# Replacements in an antibody Fv directed at human lymphocyte antigen 75

The target is a C-type lectin domain of human lymphocyte antigen 75.

Target sequence: YLNNLYKIIPKTLTWHSAKRECLKSNMQLVSITDPYQQAFLSVQALLHNSSLWIGLFSQDDELNFGWSDGKRLHFSRWAETNGQLEDCVVLDTDGFWKTVDCNDNQPGAICYY

Starting heavy (HC) and light (LC) chains, each numbered sequentially: VH: EVQLVESGGGLVQPGGSLKLSCAASGFTSSRSDVNWVRQAPGKGLEWVARIRRKAQNYDTYYADSVKDRFTISRDDSKNTAYLQMNNLKTEDTAVYYCARKGSSNSPYFEYWGQGTLVTVSS VL: QTVVTQEPSLTVSPGGTVTLTCGSSTGAIEDSDAVNWVQQKPGQAPRGLIGSTDYKYSGTPARFSGSLLGGKAALTLSGVQPEDEAEYYCLLKDGNLFVFGGGTKLTVL

Predicted complex (target, then binder):
Amino acid sequence: YLNNLYKIIPKTLTWHSAKRECLKSNMQLVSITDPYQQAFLSVQALLHNSSLWIGLFSQDDELNFGWSDGKRLHFSRWAETNGQLEDCVVLDTDGFWKTVDCNDNQPGAICYY
Amino acid sequence: EVQLVESGGGLVQPGGSLKLSCAASGFTSSRSDVNWVRQAPGKGLEWVARIRRKAQNYDTYYADSVKDRFTISRDDSKNTAYLQMNNLKTEDTAVYYCARKGSSNSPYFEYWGQGTLVTVSS
Amino acid sequence: QTVVTQEPSLTVSPGGTVTLTCGSSTGAIEDSDAVNWVQQKPGQAPRGLIGSTDYKYSGTPARFSGSLLGGKAALTLSGVQPEDEAEYYCLLKDGNLFVFGGGTKLTVL
């Protein structure tokens, strides 16, 4: 997992546009599948001081989250749930995953190979 | 199957009121914004009003042309949105459509109803 | 205020390729403008084709594609069919509001 190459897109994007920006570079929106990867990316989000799109989204109206590159959702770092969940996910500057509106703009995204 | 049905249109005199409904079936309405869009006879589409979903505190937004006269609302238990139209003017004559997103992650205007005609004339 | 500009009409032969454009009075169109494309066939209700620049909605034929081109949003139809004769609207997100363009009438001859 430390062998992956990561790229931060520092551009205001919707979730769908972020996915496309990653694909333009032959990359994917990041899947965060283990705690070492999470720790590394949390530091990057903090250093950039911005919330960043990640590849996690609800695939249906039932809040069944999955990674856009098809990886299985085993590991998680969700912020405390308050019952007002949206369908797309950012890695916030505090290192937690937070649901947001897929069509709202966020200041960046994380791509990986 | 996703379906949107508008109702409540009709003939009304200037200064009158109407309340339109947009009933949804085939998906959970509480997780989608609702937009009203109108089309005057022979004219293009004009966005009218938006109501956000529960997660967005049901915030509402209006085009300047209808602000303070129209009120958008929703009842998630009935999967229905409403447009209360007061102090109607002849320029409000149009077919009124509701539009919504489809899937949980899709953008704003995937599904449209068939529209309901509002005619404002003396 | 924001004005969204589209070609009033375009003509294309069956099987041909056509590109419709969408411009904004406020500057170059970007991904943050969350452009949508809506089709309305004569006598019918509108339907969504594409959102967020290039996201194809369910049921959108493969011949439709969305992009950004030279500071405008673009809808490209490759291999146009007779049933594509319709009016096409773009719309932009302006904060929490939406603005429609005037529409492009596509004629297939």

All structures and binding effects described here are computed predictions rather than measurements.

## HC Arg31Asn

HC Arg31, in CDR-H1, lies against target Leu63 and forms a salt bridge with target Asp87. Applied to the starting sequence, Arg31Asn is predicted to disfavor binding and is not kept. The variant cannot be placed reliably on the target, but a short, neutral amide presumably cannot replace the charge pair.

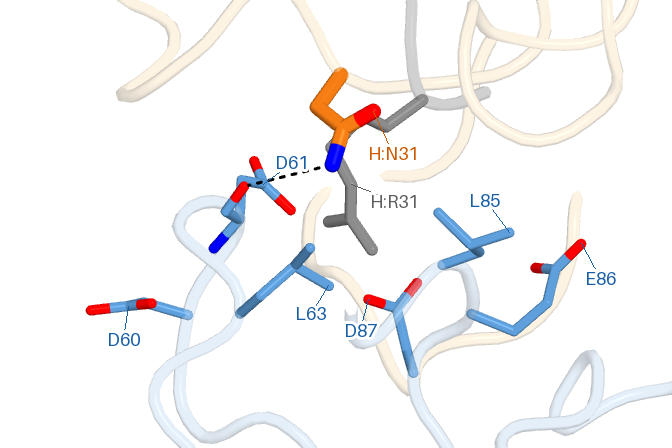
HC Arg31Asn, with the old side chain in gray, the new in orange and target residues, including Leu63 and Asp87, in blue. Dashes in these pictures mark polar contacts in a single prediction; the text goes by what most predictions agree on, which may be fewer bonds.

## HC Arg31Tyr

Tyrosine replaces the same arginine beside target Leu63 and Asp87. By the model's reckoning, this variant is a weaker binder than the parent sequence, the best design so far. Its geometry is also uncertain, although the result suggests that aromatic bulk is no substitute for positive charge.

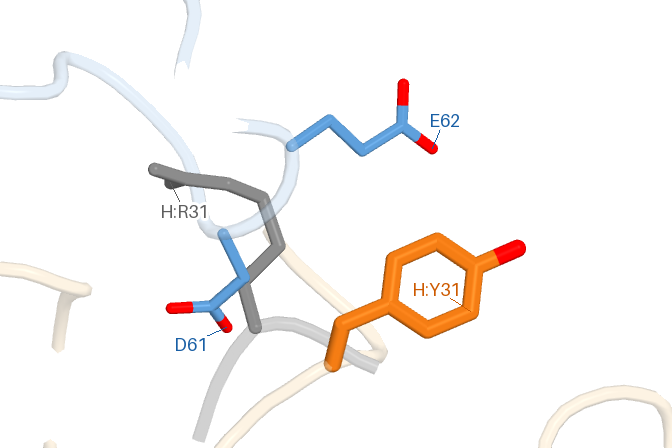
HC Arg31Tyr near target Asp61 and Glu62, with the parent superposed on the variant's pose.

## HC Ser104Gly

HC Ser104, in CDR-H3, hydrogen-bonds to the target backbone at Ser58 and Asp60, contacts Asp60 and Asp87, and bonds through its own backbone to Asp61. Introduced into the binder, Ser104Gly gives a predicted affinity that is greatly improved, and it is carried forward.

Glycine keeps only the bond to target Asp61, but HC Arg31 gains a salt bridge to that residue and HC Asn105 gains a backbone bond to target Ser58. Removing the side chain probably lets the loop settle into a better fit.

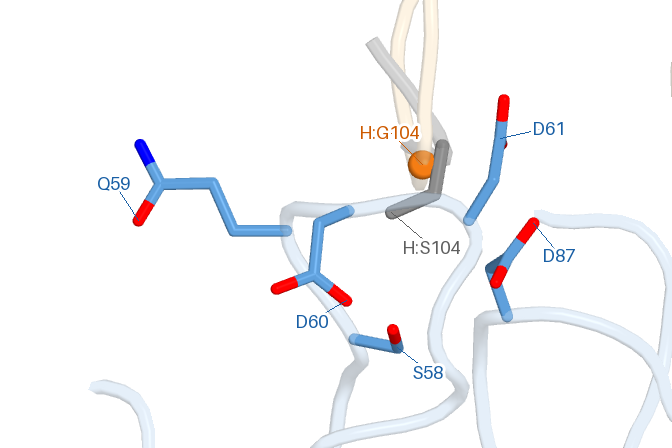
HC Ser104Gly with target Ser58, Asp60, Asp61 and Asp87.

## HC Arg31Trp

HC Arg31 now pairs with target Asp61 and Asp87, contacts Leu63 and bonds to the Leu85 backbone. With Arg31Trp, computed affinity is decreased relative to the parent sequence. Tryptophan only grazes target Asp61, and the binder shifts. Neighboring serines gain contacts, but HC Arg52 loses its salt bridges to target Asp101 and Asp104, suggesting that HC Arg31 helps orient the whole Fv.

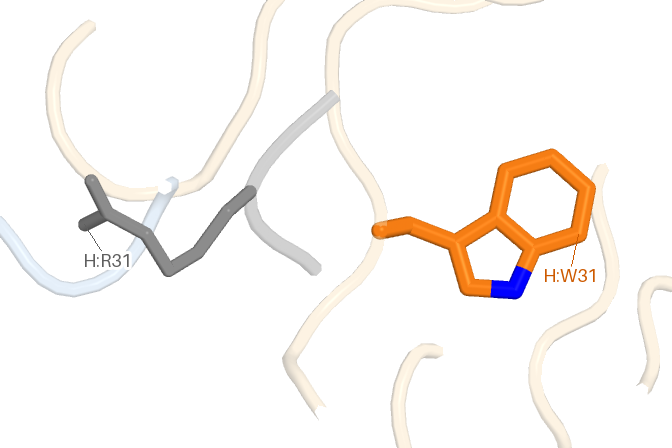
HC Arg31Trp, with the parent superposed on the variant's pose.

## HC Arg31Trp/Tyr108Asn

The same tryptophan is combined with replacement of HC Tyr108, which rests on target Asn103 and bonds to its backbone. In terms of predicted binding, the pair makes the binder far inferior to the parent sequence. No dependable structure emerges. Since the penalty exceeds that of Arg31Trp alone, Tyr108Asn probably adds a cost of its own.

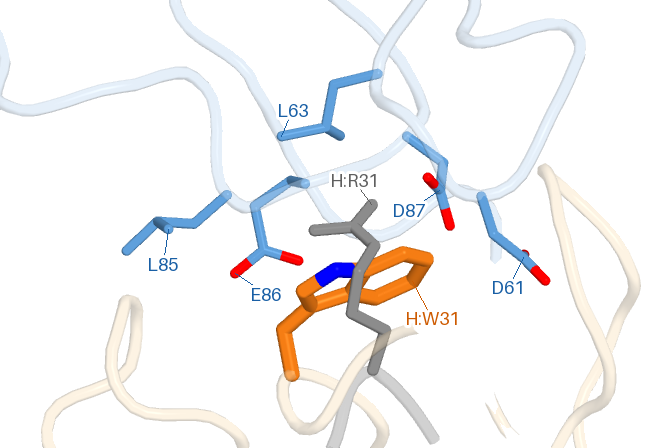
HC Arg31Trp in the double variant, with target Asp61, Leu63, Leu85 and Asp87.

## HC Pro107Leu

HC Pro107 sits against target His16, a helix residue. Pro107Leu is expected to make the Fv bind the target worse. Leucine reaches both target His16 and Asn103, yet HC Ser106 loses its backbone bond to Asn103 and HC Arg31 its salt bridge to target Asp61. Proline may hold a loop shape that matters more than added contact.

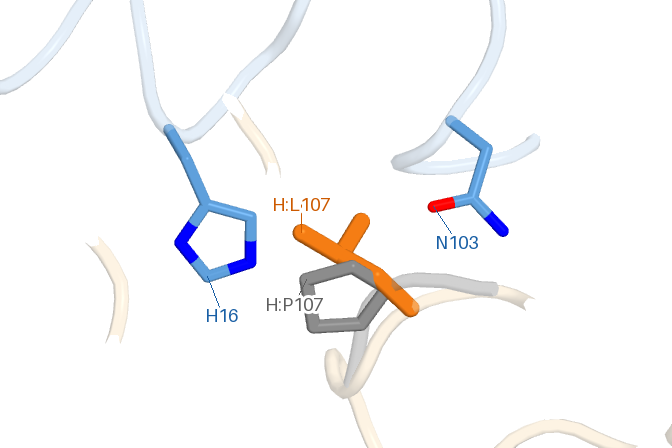
HC Pro107Leu with target His16 and Asn103.

## HC Ser103Pro

HC Ser103 only brushes the target loop from Gln59 to Asp61. Applied to the parent sequence, Ser103Pro slightly favors binding in the model and is retained. Proline's contact is equally marginal, while the LC gains a salt bridge to target Lys24 and loses a bond to target Thr14. Local contacts do not explain the small gain, which might reflect a stiffer CDR-H3.

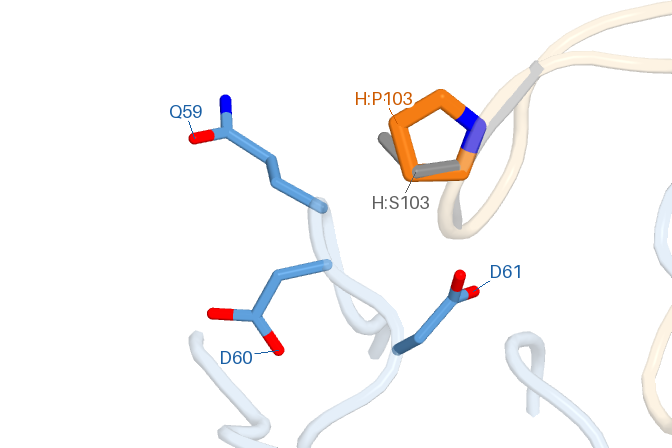
HC Ser103Pro with target Gln59, Asp60 and Asp61.

## HC Asn105Ser/LC Ser32Thr

HC Asn105 fits against target Phe57 and Cys102 and bonds through its backbone to His16 and Ser58. LC Ser32 lies loosely near target Thr12, Thr14, Ser17 and Asn105. The model rates this variant a weaker binder than the parent sequence.

HC Ser105 keeps the backbone bonds but no longer reaches target Phe57, and LC Thr32 stays peripheral. Lost packing is a plausible cause, though the replacements are not separated.

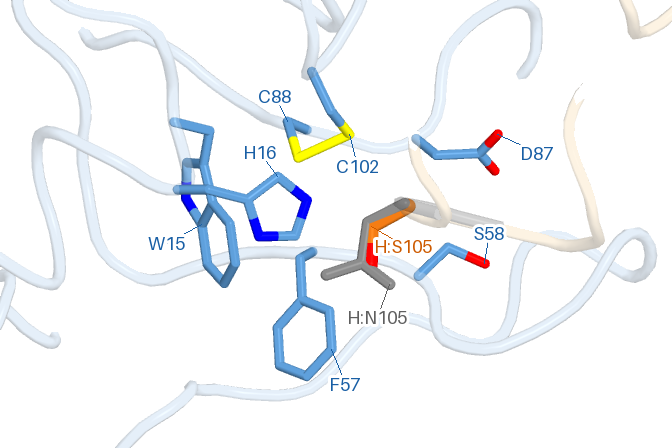
HC Asn105Ser with target His16, Phe57, Ser58 and Cys102.

## HC Tyr108Pro/LC Ala34Asn

HC Tyr108 contacts target Asn103 and bonds to its backbone, whereas LC Ala34, in CDR-L1, has no stable target contact. Introduced together, the replacements improve predicted affinity, and both are carried forward.

HC Pro108 preserves the packing, and LC Asn34 now bonds to the target Asn103 backbone, although LC Lys93 stops doing so. The new residues may divide the tyrosine's two roles between them, but neither can be credited alone.

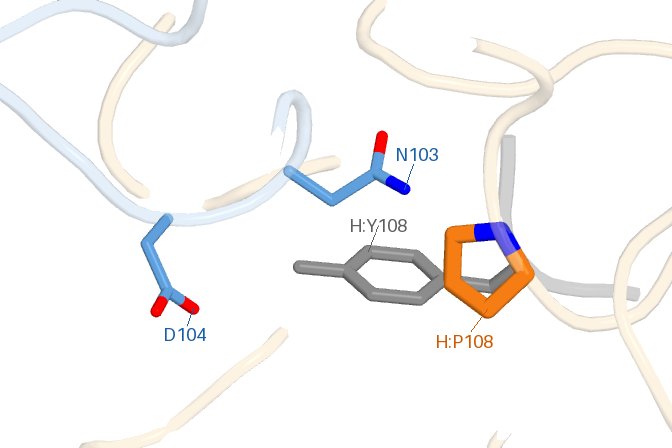
HC Tyr108Pro with target Asn103 and Asp104.

## HC Arg31Asn in the updated parent sequence

HC Arg31 still engages target Asp61, Leu63, Leu85 and Asp87. With Arg31Asn, modelled affinity is decreased relative to the parent sequence. Asparagine makes only glancing contact with all four, and both salt bridges from this position disappear. This supports the inference that the acidic patch favors a long, cationic side chain.

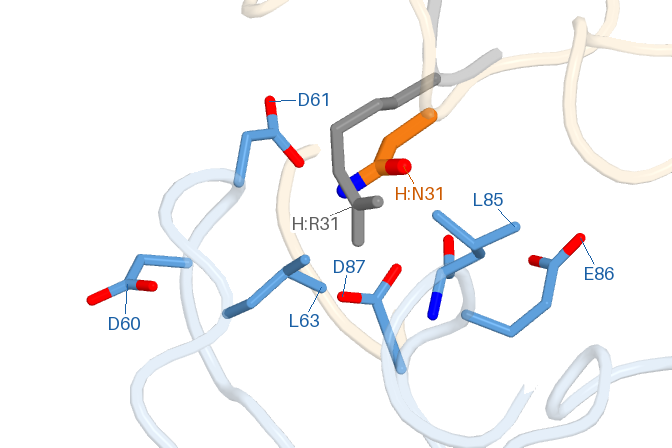
HC Arg31Asn with target Asp61, Leu63, Leu85 and Asp87.

## HC Lys54Ile/LC Thr53Ile

HC Lys54, in CDR-H2, has no persistent partner, and LC Thr53, in CDR-L2, leans on target Arg20. In terms of predicted binding, the two isoleucines leave the binder on par with the parent sequence, and neither is kept. HC Ile54 reaches target Gln84 and LC Ile53 stays against Arg20, but lost contacts with target Asn103 may offset any gain.

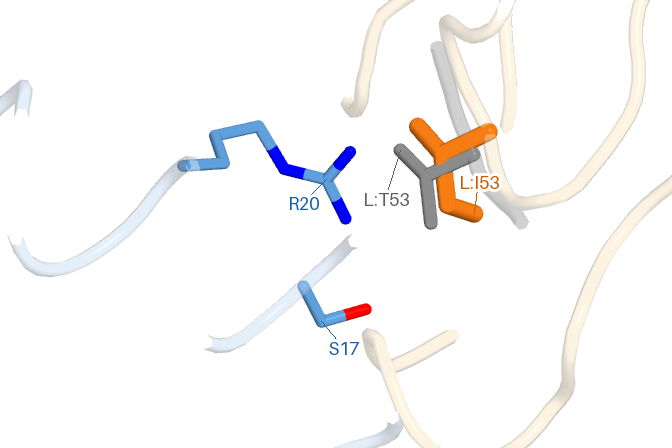
LC Thr53Ile with target Ser17 and Arg20.

## HC Arg53Tyr/LC Thr53Tyr

HC Arg53 forms salt bridges with target Glu86 and Asp101, while LC Thr53 contacts target Arg20. The two tyrosines are predicted to make the Fv bind the target better, and both enter the parent sequence.

HC Tyr53 packs against and hydrogen-bonds to both acidic residues, and LC Tyr53 does the same with target Arg20. A ring bearing a hydroxyl can cover a charged side chain while offering it a polar partner, which may explain the gain. The individual contributions are unresolved.

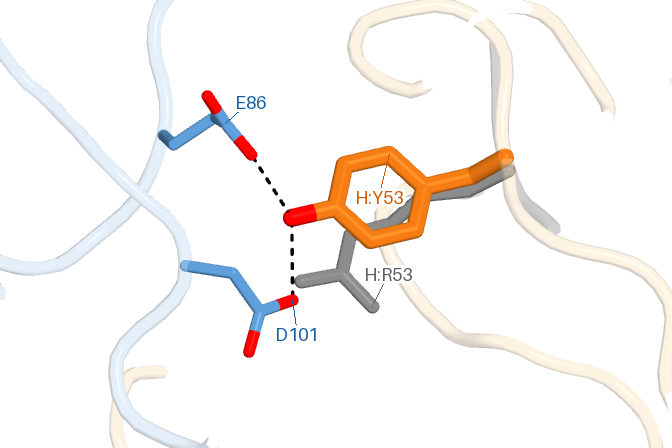
HC Arg53Tyr with target Glu86 and Asp101.

## HC Pro108Asn

HC Pro108 rests on target Asn103. Applied to the parent sequence, Pro108Asn is computed to disfavor binding. Asparagine scarcely reaches that residue, and HC Pro103 loses its contact with target Asp60. Position 108 appears to benefit from the packing that a proline or tyrosine ring supplies.

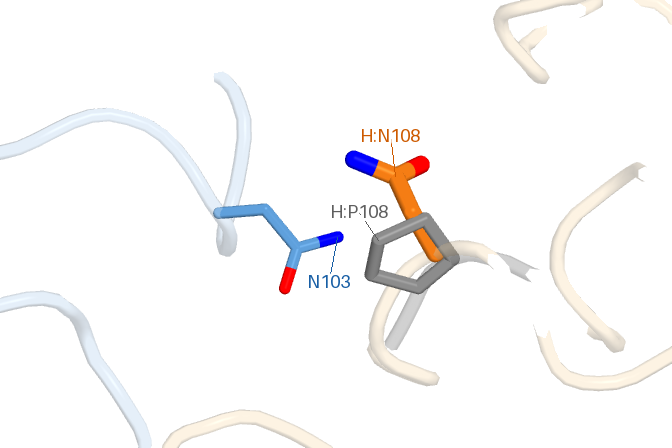
HC Pro108Asn with target Asn103.

## HC Thr28Tyr/Pro108Tyr

HC Thr28 hydrogen-bonds to target Asp61, and HC Pro108 contacts target Asn103. By the model's reckoning, the variant with tyrosine at both positions is a weaker binder than the parent sequence.

HC Tyr108 recovers its original contacts, but HC Tyr28 merely skims target Asp61, and HC Gly104 loses its bond to that residue. The cost may arise around target Asp61, although either replacement could be responsible.

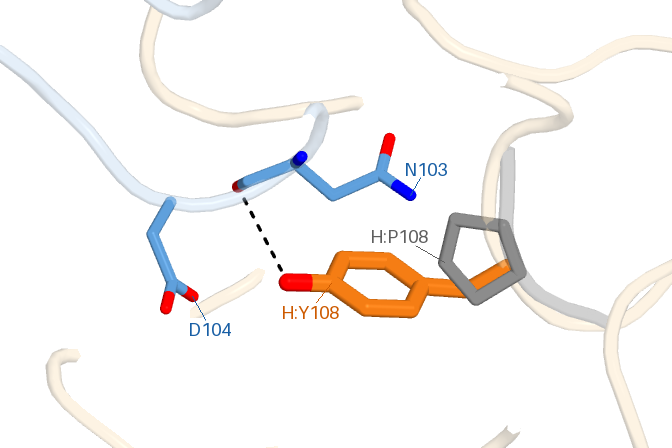
HC Pro108Tyr with target Asn103 and Asp104.

## HC Asn105Pro/LC Asn34Thr

HC Asn105 contacts target Phe57 and Cys102 and makes backbone bonds to His16 and Ser58. LC Asn34 now touches target Asn103 only lightly. Introduced into the binder, this pair gives a predicted affinity that is compromised.

Proline adds packing against target Trp15 and His16 but loses the Ser58 bond, probably because it lacks a backbone amide hydrogen. LC Thr34 makes no lasting contact and may share in the penalty.

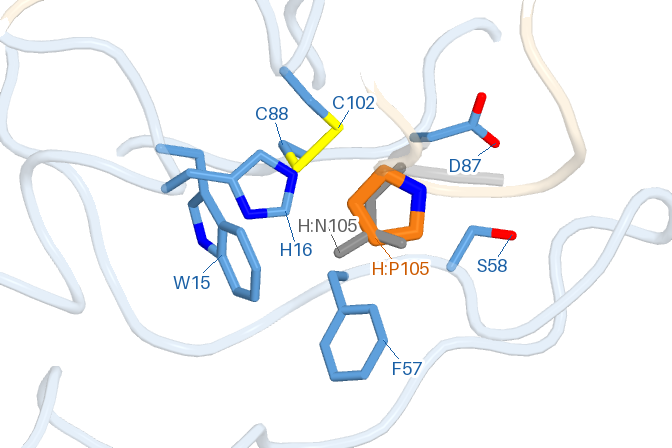
HC Asn105Pro with target Trp15, His16, Phe57 and Ser58.

## HC Lys54Asn/LC Ser32Tyr

HC Lys54 now lies against target Gln84, and LC Ser32 brushes target Thr12, Leu13, Ser17 and Asn105. For this variant, computed affinity is roughly matched to the parent sequence, which stays unchanged. Both new side chains make only faint contact, consistent with positions at the rim, while LC Asn34 gains a bond to target Thr14.

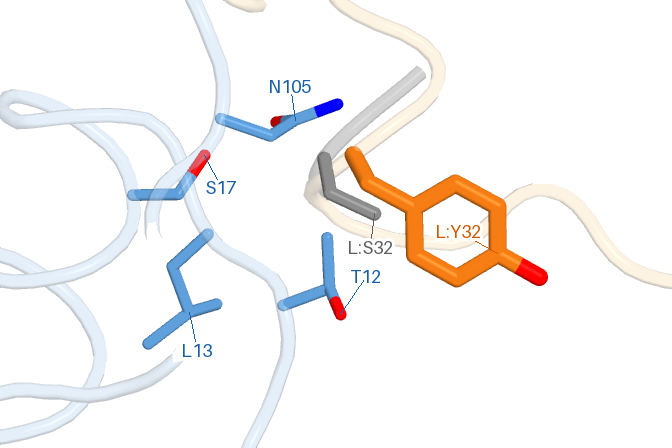
LC Ser32Tyr in the double variant, with target Thr12, Leu13, Ser17 and Asn105.

## LC Ser32Tyr

LC Ser32, with the same light contacts, is now replaced alone. In terms of modelled binding, Ser32Tyr makes the binder inferior to the parent sequence. Tyrosine only grazes target Thr12 and Asn105, while LC Tyr53 loses its hold on target Arg20 and HC Thr28 its bond to target Asp61. The cost seems indirect, and HC Lys54Asn may have offset it in the preceding variant.

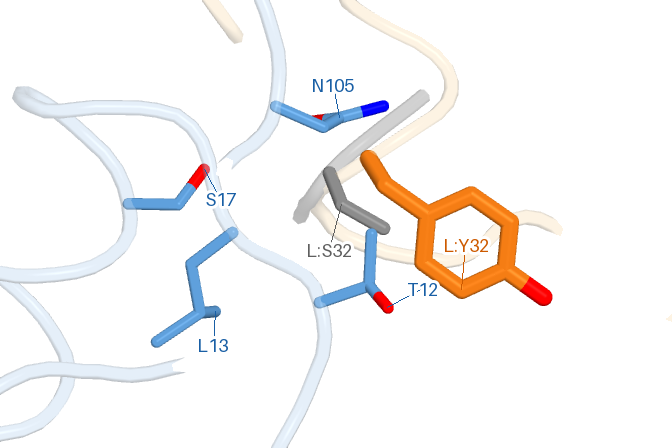
LC Ser32Tyr alone, with target Thr12, Leu13, Ser17 and Asn105.

## HC Asn105Asp

Aspartate replaces HC Asn105 amid target His16, Phe57, Ser58 and Cys102. The Fv is expected to bind the target essentially no differently, and asparagine is retained. Aspartate preserves the packing and both backbone bonds and adds a hydrogen bond to target His16. Shape and backbone bonding therefore seem to matter more here than charge.

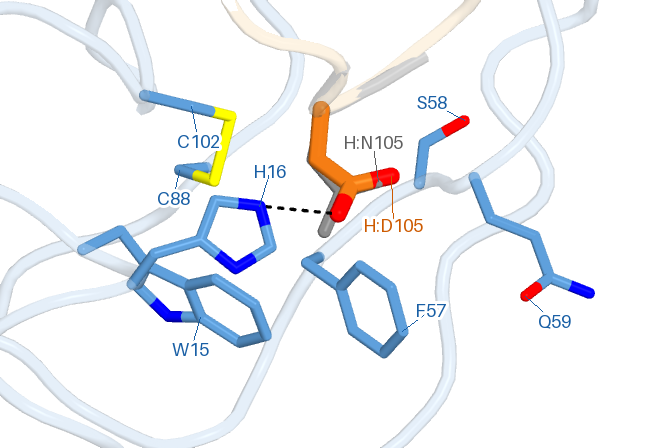
HC Asn105Asp with target His16, Phe57, Ser58 and Cys102.

## HC Arg53Tyr/Ser103Pro/Ser104Gly/Tyr108Pro with LC Ala34Asn/Thr53Tyr

The best design overall combines these six replacements. It is predicted to bind far better than the starting sequence, and its interface is modelled with confidence.

Final sequence: VH: EVQLVESGGGLVQPGGSLKLSCAASGFTSSRSDVNWVRQAPGKGLEWVARIRYKAQNYDTYYADSVKDRFTISRDDSKNTAYLQMNNLKTEDTAVYYCARKGPGNSPPFEYWGQGTLVTVSS VL: QTVVTQEPSLTVSPGGTVTLTCGSSTGAIEDSDNVNWVQQKPGQAPRGLIGSYDYKYSGTPARFSGSLLGGKAALTLSGVQPEDEAEYYCLLKDGNLFVFGGGTKLTVL

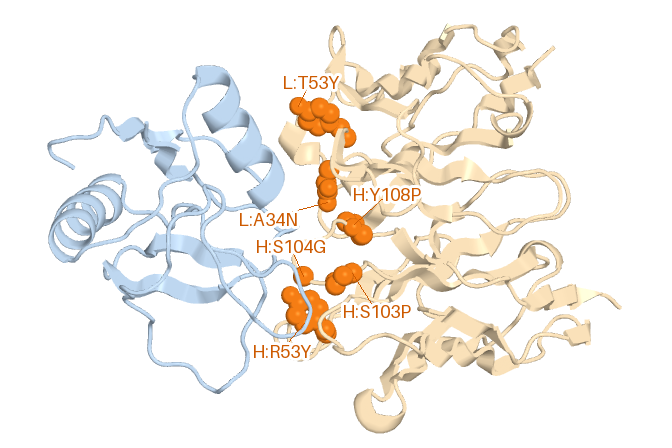
The final complex, with the target in pale blue, the binder in pale orange and the replaced side chains as orange spheres.

On the target's acidic loops, the predictions favor a mixture of positive charge and hydrogen-bond donors. HC Arg31 pairs with target Asp87, HC Arg52 with Asp101 and Asp104, and HC Thr28 bonds to Asp61. Tyrosines at HC 53 and LC 53 are favored as a pair, the first covering target Glu86 and Asp101 and the second joining LC Asp31 and Asp54 around target Arg20.

In CDR-H3, backbone fit appears central. The predictions favor glycine at HC 104, which gives the largest single gain, and proline at HC 107 and, slightly, at HC 103. They also favor HC Pro108 against target Asn103, in combination with LC Asn34. HC 105 accepts asparagine or aspartate, both of which reach target Phe57 and bond to Ser58.

The predictions argue against asparagine, tyrosine or tryptophan at HC 31, leucine at HC 107, asparagine at HC 108 and LC Ser32Tyr on its own. Serine or proline at HC 105 and tyrosine at HC 28 also look unfavorable, although that evidence comes only from double variants.